# Reshaping a minibinder against a Bacillota anti-sigma factor antagonist

The binder covers a mostly helical surface of its target, an anti-sigma factor antagonist from Bacillota. This surface combines a hydrophobic patch of leucine and isoleucine with small serines and glycines and several positively charged side chains. Every structure and binding effect here is computed, not measured.

Target sequence: MTSKVSFKVVDSHLIIKFEGELDNMATYQYKTKLCEVIKLNEFEMVIMDLNNVTFIDSSGIGLILGRYNQIQKYGGHLILCGINKHIKKTIQISGIASIIDIYEDSYDQLKQSEVLL

Starting binder: MSEEVKQQIEWFREFFEKLAKYGFDLEEYLKFYLDDNREDIEEALAENPDEESILYDEYDKILEKFKAIQAAQ

Computed backbone of the complex, before any changes:
Amino acid sequence: MTSKVSFKVVDSHLIIKFEGELDNMATYQYKTKLCEVIKLNEFEMVIMDLNNVTFIDSSGIGLILGRYNQIQKYGGHLILCGINKHIKKTIQISGIASIIDIYEDSYDQLKQSEVLL
Amino acid sequence: MSEEVKQQIEWFREFFEKLAKYGFDLEEYLKFYLDDNREDIEEALAENPDEESILYDEYDKILEKFKAIQAAQ
Repeated sequence: MTSKVSFKVVDSHLIIKFEGELDNMATYQYKTKLCEVIKLNEFEMVIMDLNNVTFIDSSGIGLILGRYNQIQKYGGHLILCGINKHIKKTIQISGIASIIDIYEDSYDQLKQSEVLL
Repeated sequence: MSEEVKQQIEWFREFFEKLAKYGFDLEEYLKFYLDDNREDIEEALAENPDEESILYDEYDKILEKFKAIQAAQ
């Protein structure tokens, strides 16, 4: 059990950092908490940082798409970042880049370069 | 039809329209959608119990429409 999720609020943006595997067990574990945190404050921008994710499957993609759907309902924007070598192929095959803005650099790297301002 | 059920149908349409446009397997993501939105759908139907069949009939029509559009491309 090496997967976890953490949350940080910066300037009305919600940063969600995932670690470990985003599979069926992780999505079962995280879904309710993700839904509740996002619902609390209709954040203008939600950023999922996947830099420390070591594996993702269709369940993990479904979790991401579900949060995209939730955020779109109130007019928010979802971004993915931290697309590392372990998950890049699955993210590419999934086709979610056609719907969700994706950056390969981690949140900390994007924040340092001011890309997300 | 109630505004609550209309809104549920419209959110479904908008989501699956995007998925269809970008080549997703709509049947695969139907399962995720229904599970992910179960509580919101149940809440809307609790306020409008006579509209359950209308809602799911519209979901079926929308899904079949977009599947047909995908197959034509």

The 73-residue binder meets this surface with two helices and the loop between them. Each round makes replacements in the incumbent, the best design so far, and is judged against it.

## Round 1: F24P, E28K, D35Y

Binding-wise, the F24P, E28K, D35Y variant is predicted to be severely impaired. In the incumbent, loop residue F24 rests against the target's L65, S94, G95, I96 and I99. On helix 2, E28 grazes target S58 and D35 forms a salt bridge with target K31. The variant has no reliable modelled pose. Losing an aromatic ring and two negative charges could explain this, but the effects cannot be separated.

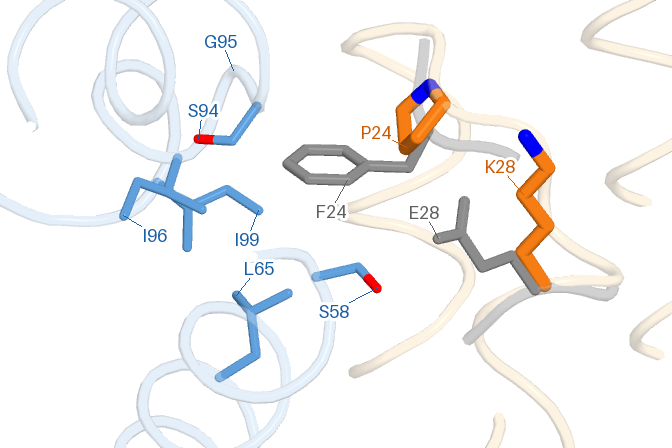
F24P and E28K overlaid on the incumbent's pose near target S58, L65 and I99, with old side chains gray, new ones orange and target residues blue. Here and below, any dashes link polar atoms that lie close in one sampled model; the text goes by what most predictions agree on, which may be fewer bonds.

## Round 2: E28D

The E28D change seems to hurt predicted binding. Binder E28 only brushes target S58, yet with aspartate the binder's placement becomes uncertain. The charge is unchanged, so glutamate's longer reach or greater liking for helices may matter. So light a contact explains little by itself.

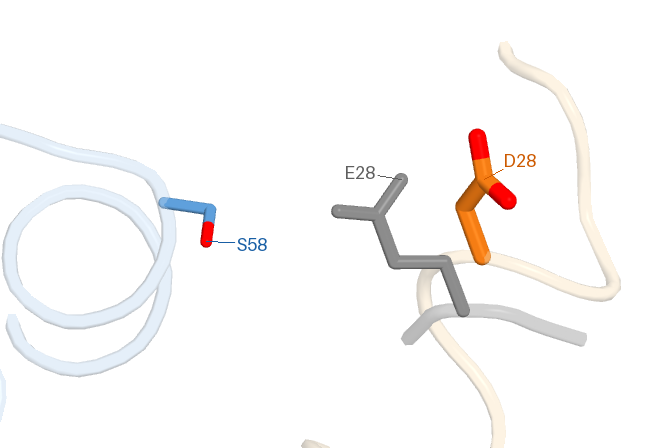
E28D beside target S58.

## Round 3: L19Y, N37H

After L19Y and N37H, the predicted affinity for the target is much lower. Binder L19, on helix 1, lightly touches target I99, while N37, on helix 2, hydrogen-bonds to target K73. No convincing complex emerges for the variant. Tyrosine may crowd the interface, or histidine may fail to replace the hydrogen bond.

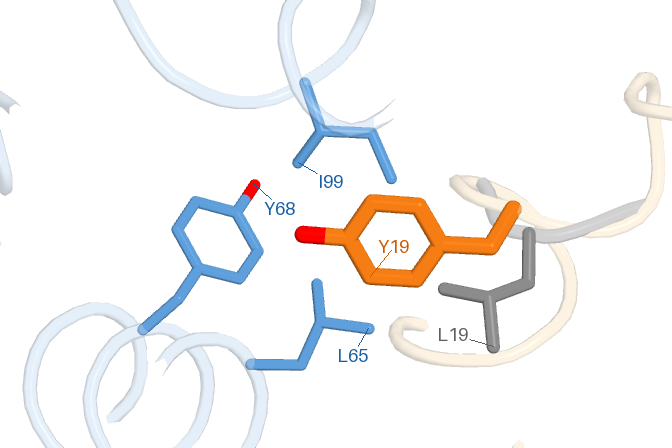
L19Y overlaid on the incumbent's pose, with target L65, Y68 and I99.

## Round 4: Y29R

If you make Y29R in this binder, predicted binding to the target goes up. On helix 2, Y29 lies against target L65. Arginine keeps that contact and adds a hydrogen bond to target S58, although binder F32 loses its packing against target G62. Arginine probably suits this spot because its hydrocarbon stem can meet the leucine while its polar tip reaches the serine. This variant becomes the incumbent.

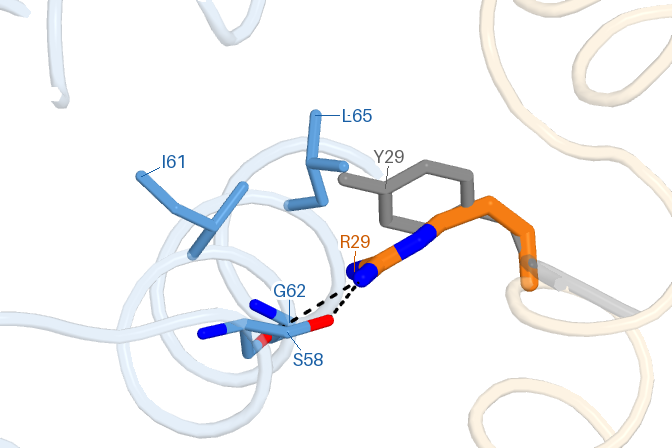
Y29R among target S58, I61, G62 and L65.

## Round 5: F24K

The F24K variant is one to drop, as it is expected to bind the target far worse. The incumbent's F24 covers target L65, S94, G95 and I99, whereas the lysine variant cannot be placed with confidence. Burying a charge against this largely nonpolar patch is probably costly.

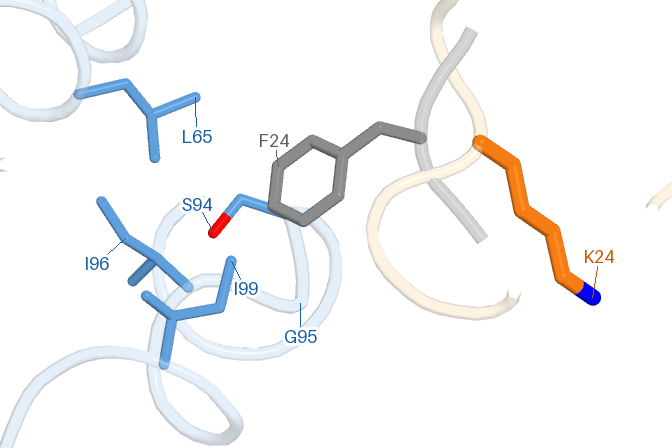
F24K overlaid on the incumbent's pose, with target L65, S94, G95, I96 and I99.

## Round 6: F24L

In terms of predicted binding, the F24L variant is impaired. Leucine keeps the loop in contact with target G95 and I99 but gives up L65 and S94, and binder F15 also loses its contact with target L65. The smaller side chain is still hydrophobic, but it appears to fill the patch less fully in this design. F24 stays.

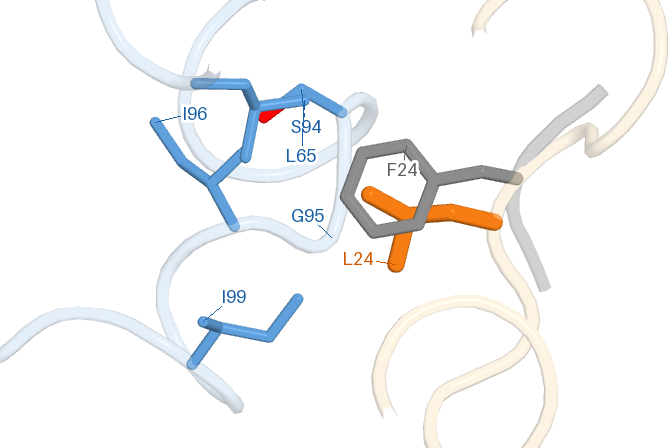
F24L facing target L65, S94, G95, I96 and I99.

## Round 7: K18L, F24Y, D36W

Together, K18L, F24Y and D36W seem to hurt modelled binding badly. They remove the helix 1 lysine that hydrogen-bonds to target Y68, add a hydroxyl to the loop ring on the hydrophobic patch, and remove the helix 2 aspartate that pairs with target R67. The resulting pose is unreliable, and any of the three could be responsible.

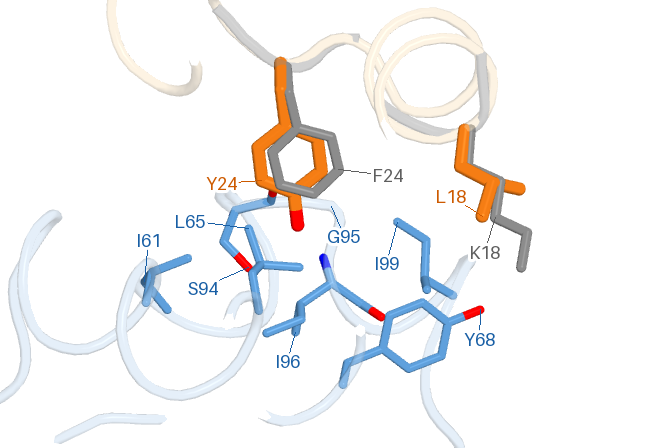
F24Y and K18L overlaid on the incumbent's pose, with target residues including L65, Y68 and I99.

## Round 8: L19Y, R29N, D36H

After L19Y, R29N and D36H, the computed affinity is far lower. In the incumbent, L19 skims target L65 and I99, R29 engages target S58 and L65, and D36 pairs with target R67. The variant finds no dependable binding position. Added bulk at 19, shorter reach at 29 and lost charge at 36 are all plausible causes.

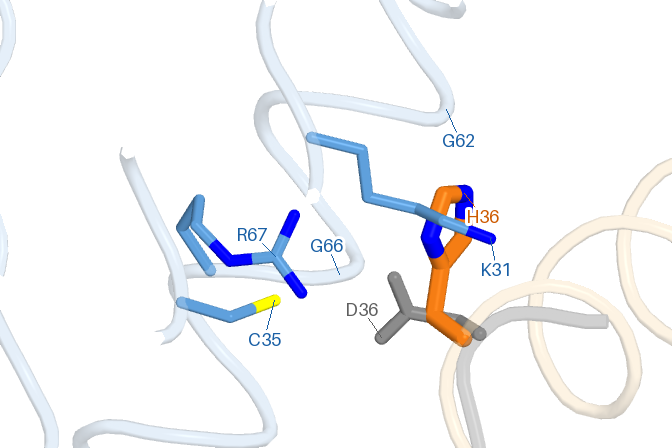
D36H overlaid on the incumbent's pose, with target residues including K31, G66 and R67.

## Round 9: F32Q, D35E

If you make F32Q and D35E on helix 2, predicted binding goes down. Binder F32 sits against target S59, whereas glutamine merely grazes target G62. Binder E35 preserves the salt bridge to target K31, and binder D36 gains one to the same lysine. The lost aromatic packing may outweigh the extra charge pairing, though neither replacement is tested alone.

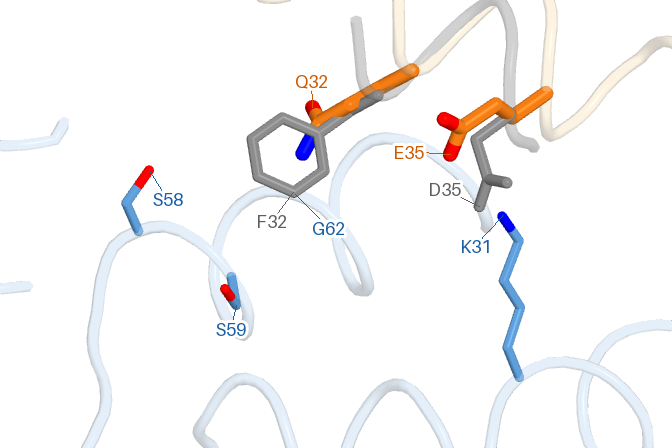
F32Q and D35E with target K31, S58, S59 and G62.

## Round 10: D36L

The D36L variant is a discard, predicted to bind the target far worse. Leucine resembles aspartate in shape but cannot form its salt bridge with target R67, and the complex is no longer modelled with confidence. This single replacement suggests that the negative charge matters, which also fits the losses with tryptophan and histidine in rounds 7 and 8.

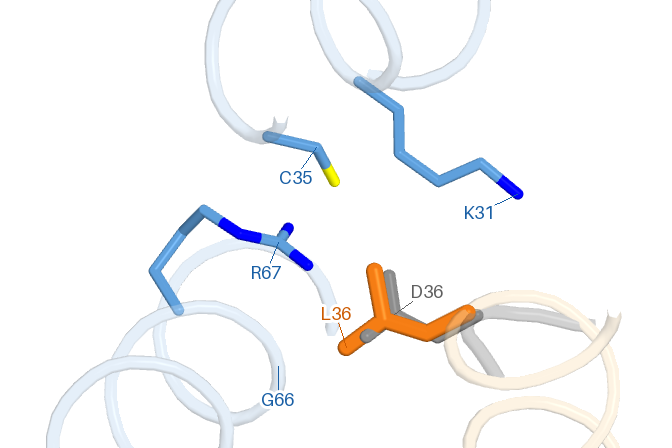
D36L overlaid on the incumbent's pose, with target K31, C35, G66 and R67.

## Round 11: Y22N

Binding-wise, the Y22N variant is predicted to be improved. Tyrosine and asparagine at this helix 1 position both touch target S98 and I99. The new contact lies nearby, where binder L19 now settles against target L65. A smaller side chain may let the helix sit more snugly. N22 joins R29 in the incumbent.

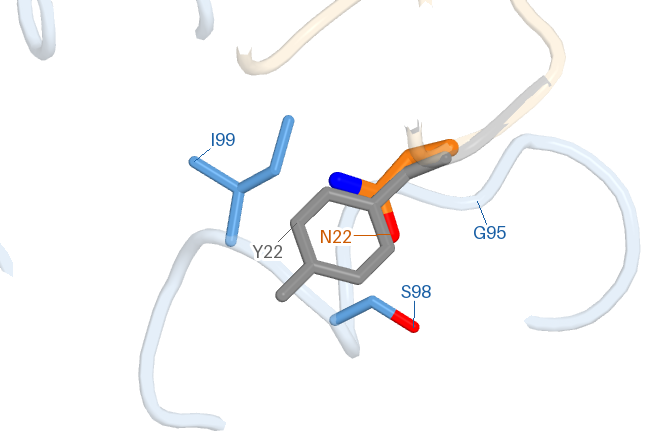
Y22N beside target G95, S98 and I99.

## Round 12: N22F, D35E

The N22F and D35E pair seems to hurt predicted binding greatly. Binder F22 still touches target S98 and I99, but binder L19 loses its packing with target L65, consistent with a ring at 22 hindering the fit. Binder residue 35 trades its salt bridge with target K31 for a backbone hydrogen bond, and binder D36 comes to rest against that lysine. Either replacement may contribute to the loss.

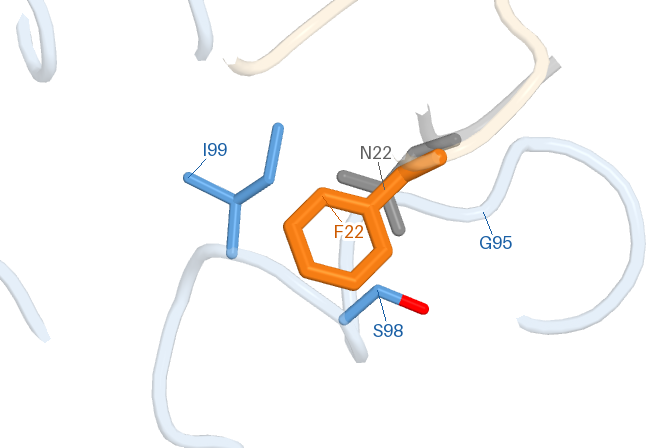
N22F beside target G95, S98 and I99.

## Round 13: W11D, F24L, K31A

After W11D, F24L and K31A in the binder, the predicted affinity is higher. On helix 1, D11 keeps tryptophan's contact with target K73 and adds a salt bridge to it. Binder L24 loses target S94 but holds L65, G95 and I99. The binder's own residue 31, on helix 2, has no lasting target contact before or after.

Elsewhere, binder K18 gains packing with target I99, binder N22 a backbone hydrogen bond to target S98, and binder R29 packing with target I61. Binder F15, L19 and D35 lose their respective interactions with target Y68, L65 and K31. The new charge pair is an attractive explanation, since F24L alone is unfavorable in round 6, but its effect is not isolated. All three replacements carry forward.

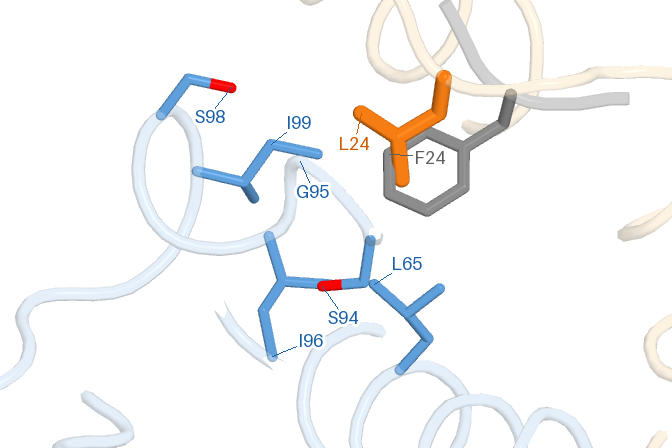
F24L among target L65, S94, G95, I96, S98 and I99.

## Round 14: F15Y, K18L, L24F

If you make F15Y, K18L and L24F, computed binding falls sharply. On the incumbent's helix 1, F15 lies against target L65 and N69, while K18 hydrogen-bonds to target Y68 and leans on Y68 and I99. Binder L24 covers target L65, G95 and I99. The variant has no trustworthy pose. Phenylalanine at 24 serves earlier incumbents well, so suspicion falls more on the added hydroxyl at 15 or the lost amine at 18.

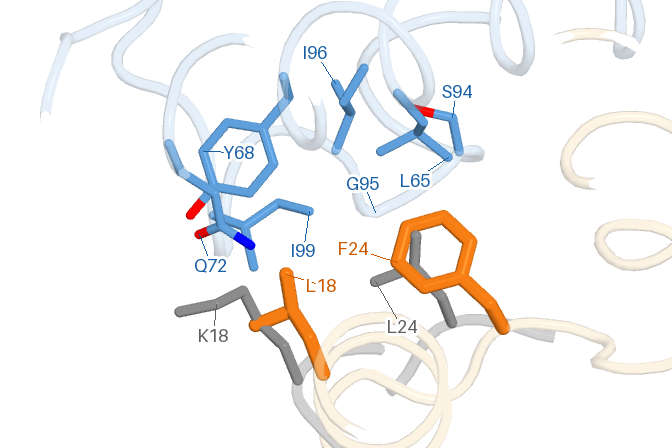
L24F and K18L overlaid on the incumbent's pose, with target residues including L65, Y68 and I99.

## Round 15: L30A, A44V

The L30A, A44V variant is a keeper, expected to bind the target better. Neither helix 2 position makes a persistent target contact, with either the old or the new side chain, so the contacts do not explain the gain. A shift in the binder's own packing is possible. Both replacements enter the incumbent.

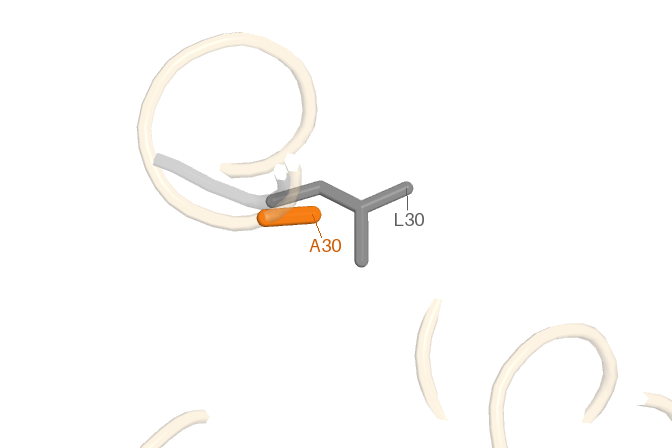
L30A, with no target residue close enough to be drawn.

## Round 16: R29F

In modelled binding, the R29F variant is strongly impaired. Phenylalanine lies against target I61 and L65, and binder F32 gains contact with target G62, but arginine's hydrogen bonds to the side chain and backbone of target S58 disappear. As with tyrosine at this position, aromatic packing seems a poor substitute for those bonds. R29 stays.

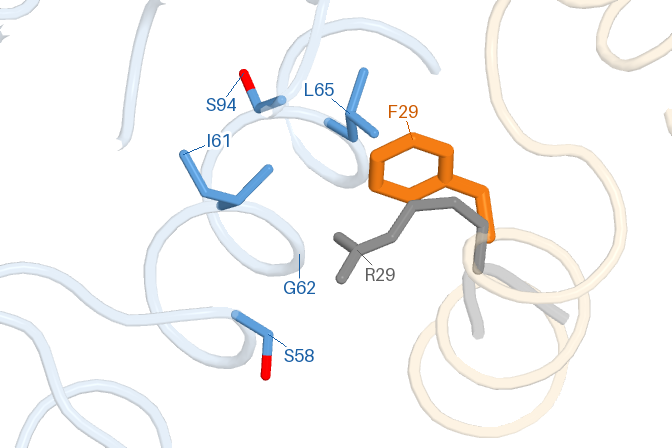
R29F among target S58, I61, G62, L65 and S94.

## What this target wants from a binder

The best design is the incumbent from round 15, carrying W11D, Y22N, F24L, Y29R, L30A, K31A and A44V. It is predicted to bind far better than the starting binder, with a confidently modelled interface.

Final binder: MSEEVKQQIEDFREFFEKLAKNGLDLEERAAFYLDDNREDIEEVLAENPDEESILYDEYDKILEKFKAIQAAQ

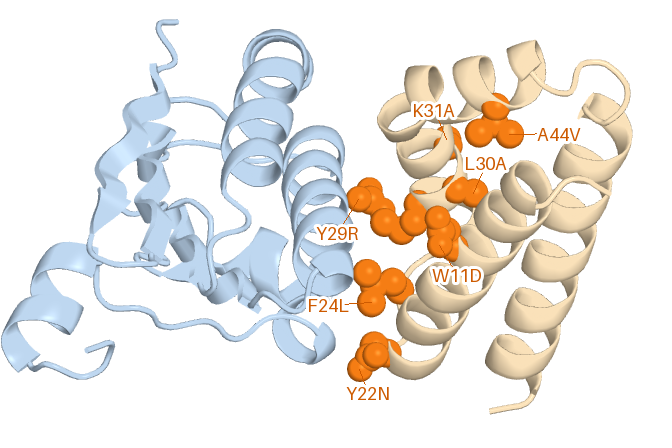
The whole final complex, with the target pale blue, the binder pale orange and side chains that differ from the start as orange spheres.

The predictions favor a hydrophobic center supported by specific polar contacts. Binder F15 and a nonpolar residue at 24 cover the patch around target L65 and I99. Phenylalanine beats leucine at 24 in the direct comparison, though leucine serves in the final combination. Single replacements also support arginine at binder 29 for target S58, aspartate at 36 for target R67, a compact asparagine at 22 beside target S98, and glutamate at 28, which hydrogen-bonds to target S58 in the final model.

Evidence from combined replacements is less direct. It favors aspartate at binder 11 for target K73, lysine at 18 for target Y68, and phenylalanine at 32 against target S59.

The predictions argue against lysine at binder 24, aromatic rings at 22 or 29, a shorter acid at 28, and removing the negative charge at 36.